# Fitting a Minibinder to the Loops of NifB

How does a small helical protein grip a surface made mostly of loops, where positive and negative charges lie among greasy side chains and exposed backbone? That was the problem posed by this site on NifB, a nitrogenase iron sulfur center biosynthesis protein from Cyanophyceae.

Here was the target: MTVTQSTSPSPKTLPEPTARVAVASQERGLVDTHFGHASQFHIYDVTRSHAEFIEVRDVAPYCHGPEDSPGDLSAILTTLQDCQAIMISRIGVEPEDRLREAGIEPVQVYDTIETALFHFYDRYRQPLT

And here was the starting binder, 77 residues long: NHYRSFRDFLPEYLRLFDEMIRRGERGDADEARRWFVREANRVRRENNIEPSDEYRDRLMGLVDAFDEWAERYRRAQ

The two are predicted to dock like this:
């Protein structure tokens, strides 16, 4: 890591808080998967300058079969309870509302994972400007 | 709050798609795909194009077309 910085940094240059983000991805470096079809989430820890892959978490997809019957959203919420956000390419209204109620921000985006993570972090860090 | 339509920029997105193909021909389909998605979203932001379901679906469709092309191209090598 070591970035060469001048002498004693001010308190504002101390390590930035990390945001944990779950990403629905088909392992192509993209946020490219519908929430209901995701069978796994890729977990990242992100700061302003760095994104670190942590692990993959398996889930039973929220949408099952041709009738799109809801699966076990509670299990998915429990699996992701430590995440500040979830990134998906599409999501239905009900699971979106349930994620927000659980304190997990749903981010509907189609982008490279790195770009999406850093754009989220910028909002996460600037609540009043 | 006045978003512009994706369809007004279709020629630009098709030009980006053509460049994605050229990049895939140079040997790194994963890099080409990531380049395309980054550039497509940069164009969207710079031109205030609506980040709608249609926008995302059309981008995913272009990437799907690229992935089909890349598989055939790889097999032909």
């Amino acid at each position: 890591m070591t970035v060469t910085q001048s002498t004693s940094p001010s308190p504002k240059t101390l390590p930035e808080p990390t945001a944990r983000v779950a990403v629905a991805s088909q392992e192509r470096g993209l946020v490219d998967t519908h929430f209901g079809h995701a069978s796994q989430f890729h977990i990242y820890d992100v700061t302003r300058s760095h994104a670190e892959f942590i692990e993959v978490r398996d889930v039973a997809p929220y949408c099952h079969g041709p009738e799109d019957s809801p699966g076990d959203l509670s299990a998915i919420l429990t699996t992701l309870q430590d995440c500040q956000a979830i990134m998906i390419s599409r999501i239905g209204v009900e699971p979106e509302d349930r994620l927000r109620e659980a304190g997990i921000e749903p981010v509907q985006v189609y982008d490279t994972i790195e770009t999406a993570l850093f754009h989220f972090y910028d909002r996460y860090r600037q609540p009043l400007t | 709050n006045h978003y512009r339509s994706f369809r007004d920029f279709l020629p630009e997105y098709l030009r980006l798609f053509d460049e994605m193909i050229r990049r895939g021909e140079r040997g790194d389909a994963d890099e080409a795909r990531r380049w395309f998605v980054r550039e497509a979203n940069r164009v969207r932001r710079e031109n205030n194009i609506e980040p709608s379901d249609e926008y995302r679906d059309r981008l995913m469709g272009l990437v799907d077309a690229f992935d089909e092309w890349a598989e055939r191209y790889r097999r032909a090598q």

Every structure and every change in binding that follows came from a model's predictions, not from measurement. Each variant was made from the best design so far and compared with it, and all mutations were in the binder.

## Val37Leu

Let's begin in helix 2, where Val37Leu was predicted to bind far worse. The valine had nestled against the target's Leu30, Tyr110 and Asp111, and with leucine the binder could not be placed reliably. Perhaps that space had no room for a longer side chain. Valine stayed.

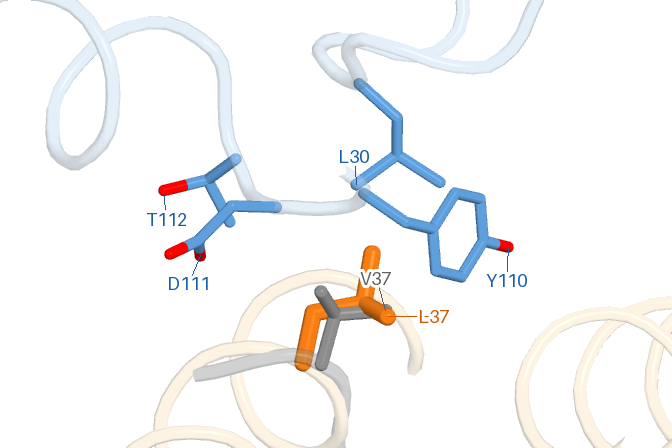
Val37Leu laid onto the earlier design's pose, with the old side chain gray, the new one orange, and target Leu30, Tyr110, Asp111 and Thr112 blue. Dashes in these pictures mark polar contacts in a single prediction; the text follows the consensus of the predictions, so the two can differ.

## Pro51Asp

With Pro51Asp, predicted affinity increased greatly. This loop proline had made no lasting target contact, and the aspartate only grazed the target's Gln108, so direct contact hardly explained the gain. Removing the rigid ring may have let the neighboring helices settle better. The mutation was carried forward.

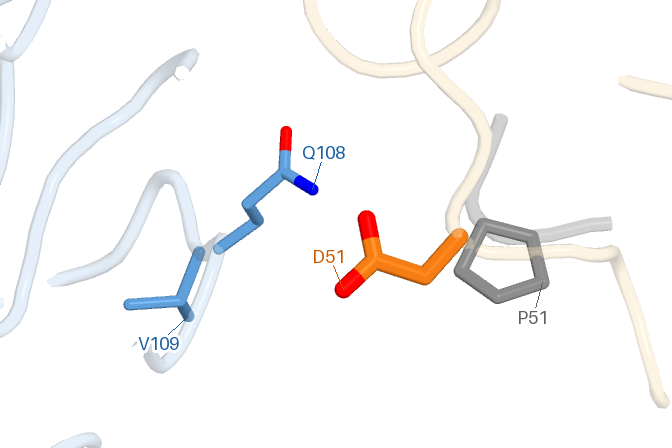
Pro51Asp beside target Gln108 and Val109.

## Glu50Pro

Next door in the loop, Glu50Pro reduced predicted binding and was dropped. Neither residue engaged the target, but the binder's Asn41 stopped packing against target Asp111. A stiffer loop could have shifted helix 2.

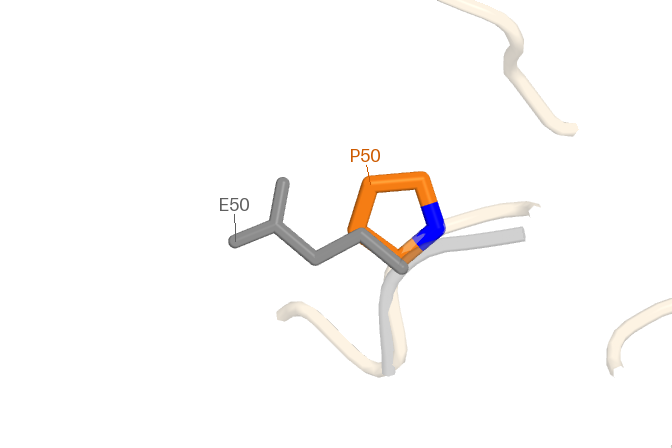
Glu50Pro, with no target residue near enough to draw.

## Asp8Glu

What about Asp8Glu, in helix 1? Predicted binding was essentially unchanged. The side chain grew by a carbon and kept its charge, and neither version held a contact with NifB. Aspartate was retained.

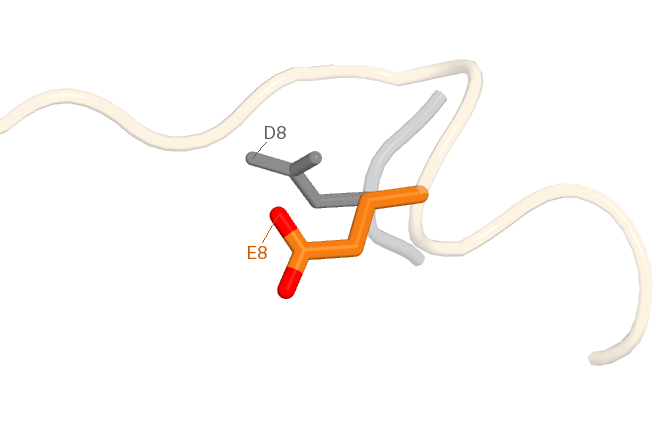
Asp8Glu, with no target residue in drawing range.

## Arg15Asp and Val43Phe

The variant combining Arg15Asp in helix 1 with Val43Phe in helix 2 was predicted to bind worse. Neither position had a steady target partner before or after, so the contacts offered no explanation. The charge reversal or the added bulk might have disturbed the binder's own fold. Both were discarded.

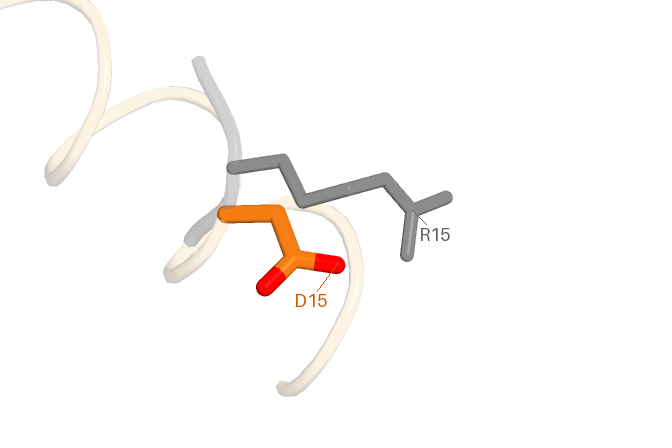
Arg15Asp, with no target residue close enough to appear.

## Arg33Glu and Arg45Met

Predicted affinity fell sharply with Arg33Glu and Arg45Met, both in helix 2, and neither was kept. Position 33 traded a like-charge encounter with target Arg28 for a salt bridge, though it stopped packing against target Leu30. Methionine, meanwhile, lost Arg45's salt bridge to target Asp111 and its contact with target His119, and binder Asn41 let go of Asp111 too. Those losses plausibly outweighed the new charge pair.

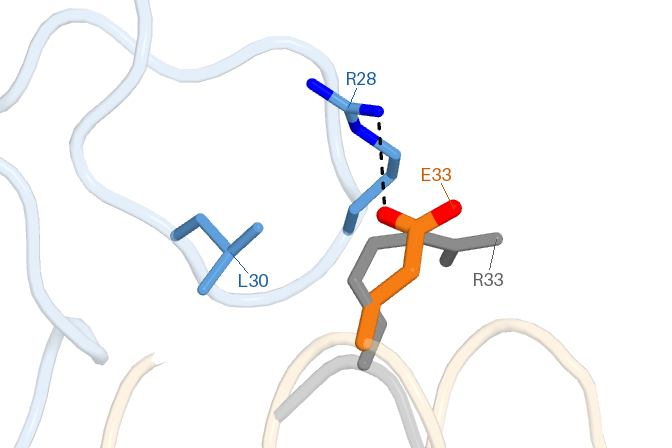
Arg33Glu near target Arg28 and Leu30.

## Arg56Leu and Asp57Tyr

Over in helix 3, Arg56Leu with Asp57Tyr greatly reduced predicted binding. Arg56 had hydrogen bonded to the target's Ser89 backbone and to its Gln108, whereas leucine merely rested against target Arg90 and Tyr110. Tyrosine gave up Asp57's salt bridge to that same Arg90. Either polar loss could have mattered, and the pair was set aside.

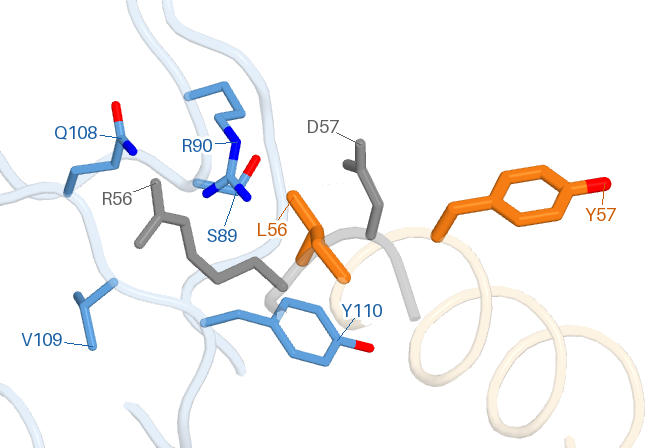
Arg56Leu and Asp57Tyr with target Ser89, Arg90, Gln108, Val109 and Tyr110.

## Arg45Pro and Arg56Met

Arg45Pro together with Arg56Met was predicted to bind far worse. Proline surrendered the contacts with target Asp111 and His119 and may have distorted helix 2. Methionine lay against target Ser89 and Tyr110 without arginine's hydrogen bonds. New polar links from binder Arg33 and Asp64 to target Arg28 apparently could not compensate, and both arginines stayed.

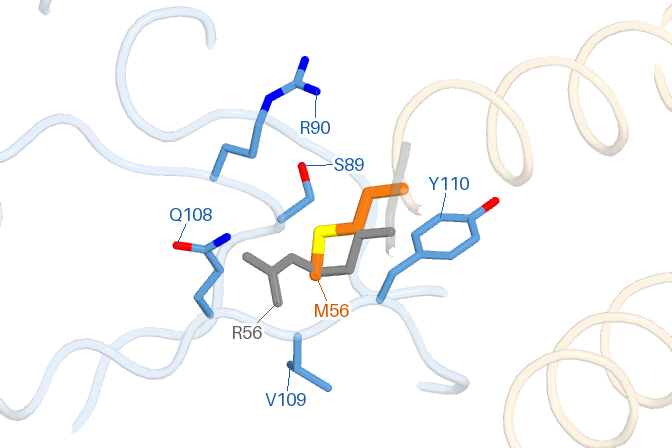
Arg56Met among target Ser89, Arg90, Gln108, Val109 and Tyr110.

## Arg56Pro

For Arg56Pro, predicted affinity was far lower, and no dependable binding arrangement emerged. Proline could not supply arginine's hydrogen bonds to target Ser89 and Gln108, and, lacking a backbone amide hydrogen, it probably disrupted helix 3 as well. It was rejected.

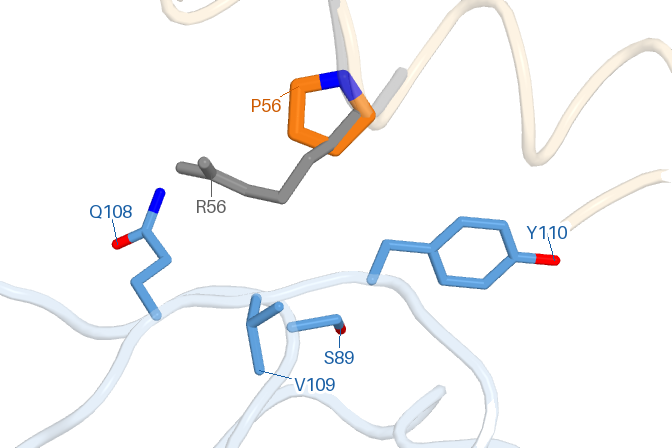
Arg56Pro with target Ser89, Gln108, Val109 and Tyr110.

## Arg56Leu

Taken alone, Arg56Leu caused a large decrease in predicted affinity, so the leucine needed no help from Asp57Tyr to do harm. Of arginine's contacts, it preserved only the packing against target Tyr110. This design seemed to depend on arginine's reach, its hydrogen bonds, or both, and arginine remained.

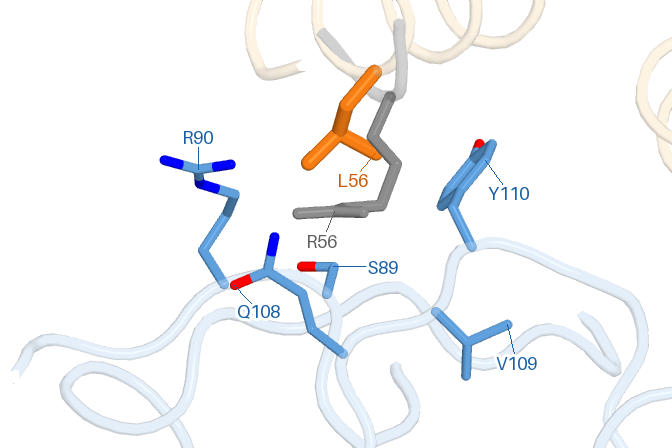
Arg56Leu facing target Ser89, Arg90, Gln108, Val109 and Tyr110.

## Asp57Glu

Asp57Glu left predicted binding about the same and was not adopted. The longer acid maintained the salt bridge from helix 3 to target Arg90, although binder Asp53 lost its hold on that arginine. Either acid appeared to serve here.

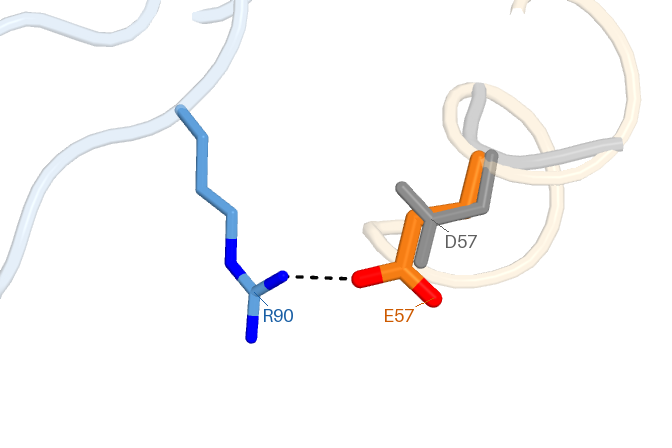
Asp57Glu opposite target Arg90.

## Arg38Glu and Arg56Asn

When Arg38Glu in helix 2 joined Arg56Asn in helix 3, predicted binding was greatly reduced, and the binder's placement became uncertain. Arg38 had brushed target Asp111 and Thr112, so a glutamate there might have been repelled by the aspartate. Asparagine may have been too short to reach Arg56's partners. The effects could not be separated, and neither mutation survived.

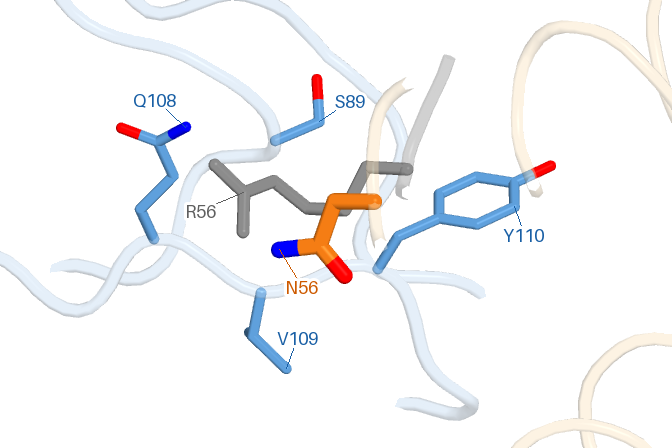
Arg56Asn with target Ser89, Gln108, Val109 and Tyr110.

## Arg45His

The single mutation Arg45His was predicted to bind far worse. Histidine, shorter and mostly neutral, kept neither the salt bridge to target Asp111 nor the packing against target His119, and binder Asn41 also lost its packing against Asp111. A new salt bridge between binder Asp64 and target Arg28 did not rescue it. This suggested a need for a long, positive side chain, and Arg45 stayed.

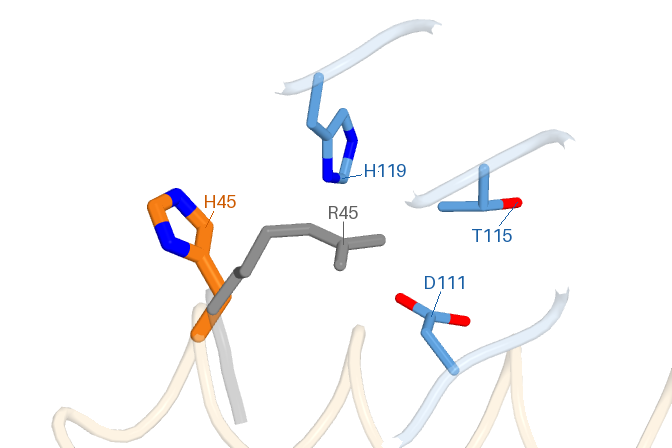
Arg45His near target Asp111, Thr115 and His119.

## Asp51Tyr and Asp67Trp

Predicted affinity decreased steeply with Asp51Tyr in the loop and Asp67Trp in helix 3. Asp51 had skimmed target Gln108, and Asp67 had formed a salt bridge with target Arg28. With bulky aromatics in their place, no convincing complex was found. Lost charge or crowding at either position could have been responsible, and both aspartates were kept.

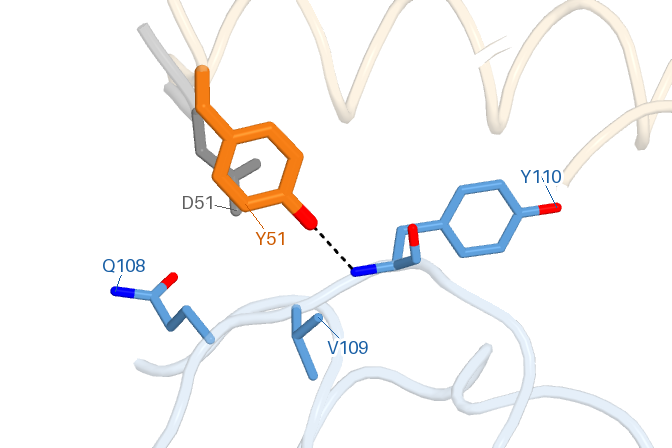
Asp51Tyr beside target Gln108, Val109 and Tyr110.

## Arg34Tyr and Arg58Phe

Predicted binding improved with Arg34Tyr in helix 2 and Arg58Phe in helix 3, and both were carried forward. Arg34 had only brushed the target, including its like-charged Arg28, whereas tyrosine settled against target Gly29 and Thr112. Binder Arg33 also left Arg28 for a salt bridge with target Glu27, although binder Asp30 now sat near that acid. Position 58 held no target contact either way. The tyrosine looked the likelier contributor, but no variant isolated it.

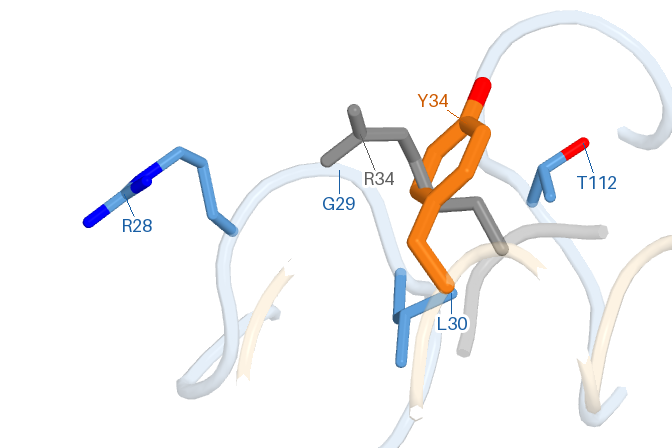
Arg34Tyr with target Arg28, Gly29, Leu30 and Thr112.

## Arg38Met

On that new background, Arg38Met gave far lower predicted affinity and was dropped. The helix 2 arginine had been packing against target Thr112, which methionine scarcely reached. That seemed a small change for so large an effect, so losing positive charge near target Asp111 may also have counted.

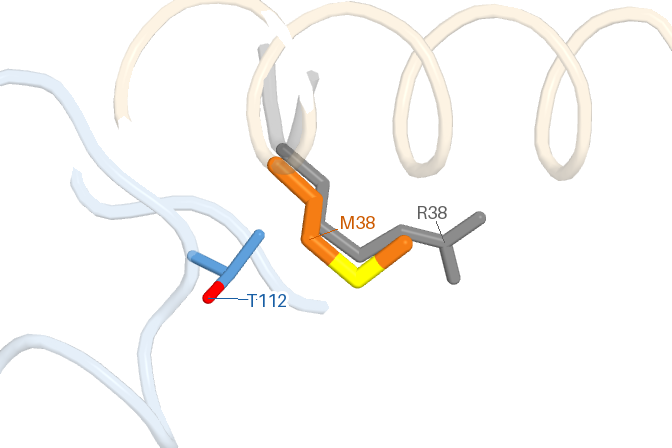
Arg38Met next to target Thr112.

## Arg56Met

And Arg56Met by itself? Predicted affinity held roughly level. In the best design so far, Arg56 lay against target Val109 and Tyr110 without its earlier hydrogen bonds. Methionine reproduced that packing and extended it to target Gln108, which also gained a hydrogen bond from binder Asp53. A long, flexible chain apparently sufficed in this setting, though the mutation was not adopted.

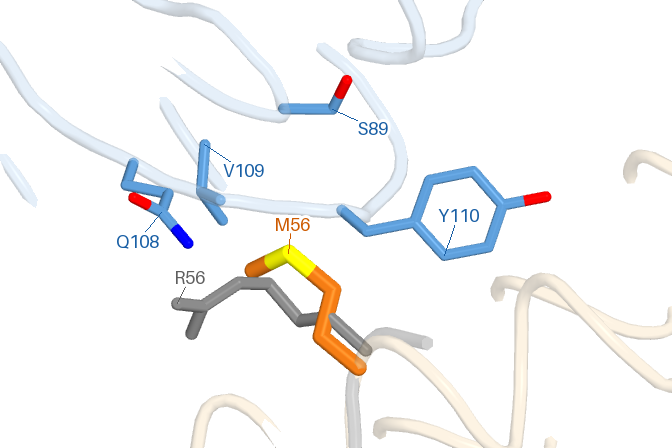
Arg56Met alongside target Ser89, Gln108, Val109 and Tyr110.

## Tyr34Leu and Val63Ile

The pair Tyr34Leu and Val63Ile was predicted to bind worse and was not kept. Leucine touched target Gly29 and Leu30 but lost Thr112, and binder Arg33 abandoned target Glu27 to sit near target Arg28 again. In helix 3, isoleucine packed more fully against target Tyr110, and Arg56 regained its hydrogen bond to the target's Ser89 backbone. The helix 2 losses may have dominated, but neither mutation was tested alone.

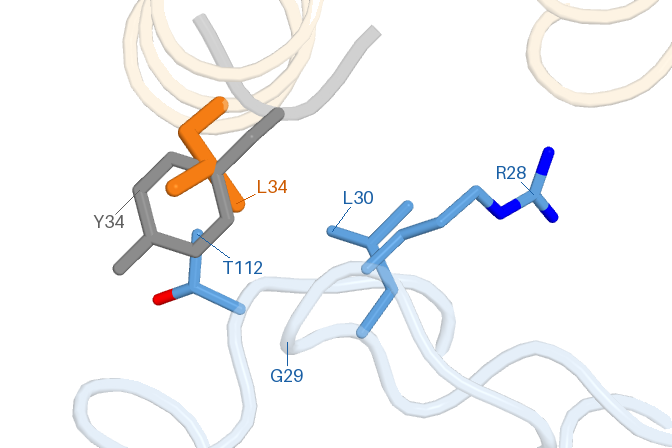
Tyr34Leu with target Arg28, Gly29, Leu30 and Thr112.

## Pro51Asp, Arg34Tyr and Arg58Phe together

So where did we end up? The best design overall carried Pro51Asp, Arg34Tyr and Arg58Phe, and it was predicted to bind far better than the start, with a confidently modelled interface.

Its sequence was: NHYRSFRDFLPEYLRLFDEMIRRGERGDADEARYWFVREANRVRRENNIEDSDEYRDFLMGLVDAFDEWAERYRRAQ

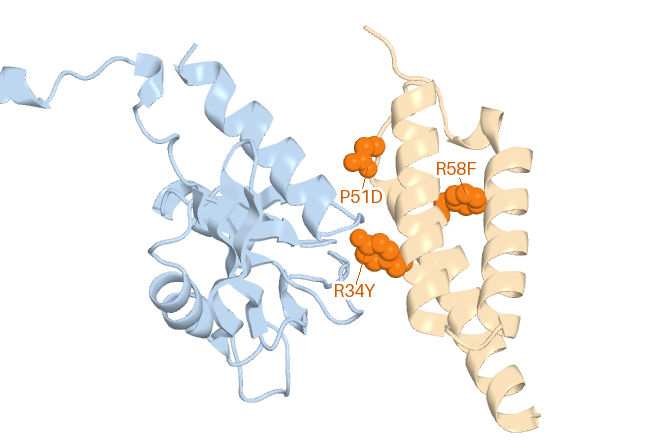
The final complex, with the target pale blue, the binder pale orange, and the side chains from Arg34Tyr, Pro51Asp and Arg58Phe as orange spheres.

What, then, did this target want? On helix 2, the predictions favored a compact Val37 against the target's Leu30, Tyr110 and Asp111, with Asn41 hydrogen bonding to the Tyr110 backbone and to Asp111. They favored long, positive side chains nearby: Arg38 against target Thr112, and Arg45 reaching target Asp111 and His119. On evidence from paired mutations, they also favored an aromatic Tyr34 across target Gly29 and Thr112, accompanied by Arg33 pairing with target Glu27.

On helix 3, the favored design covered target Tyr110 with hydrophobic Leu59 and Met60 and offered target Arg90 an acid at position 57. Position 56 suited a long side chain: arginine while it made hydrogen bonds, and either arginine or methionine once it only packed. In the binder's loop, aspartate was strongly preferred to proline at position 51.

The predictions argued against enlarging Val37 to leucine, removing the positive charge at 38 or 45, shortening residue 56, and placing proline in the loop or the contacting helices. Nor did they reward a new salt bridge to target Arg28 when it came with a loss of the contacts around target Asp111.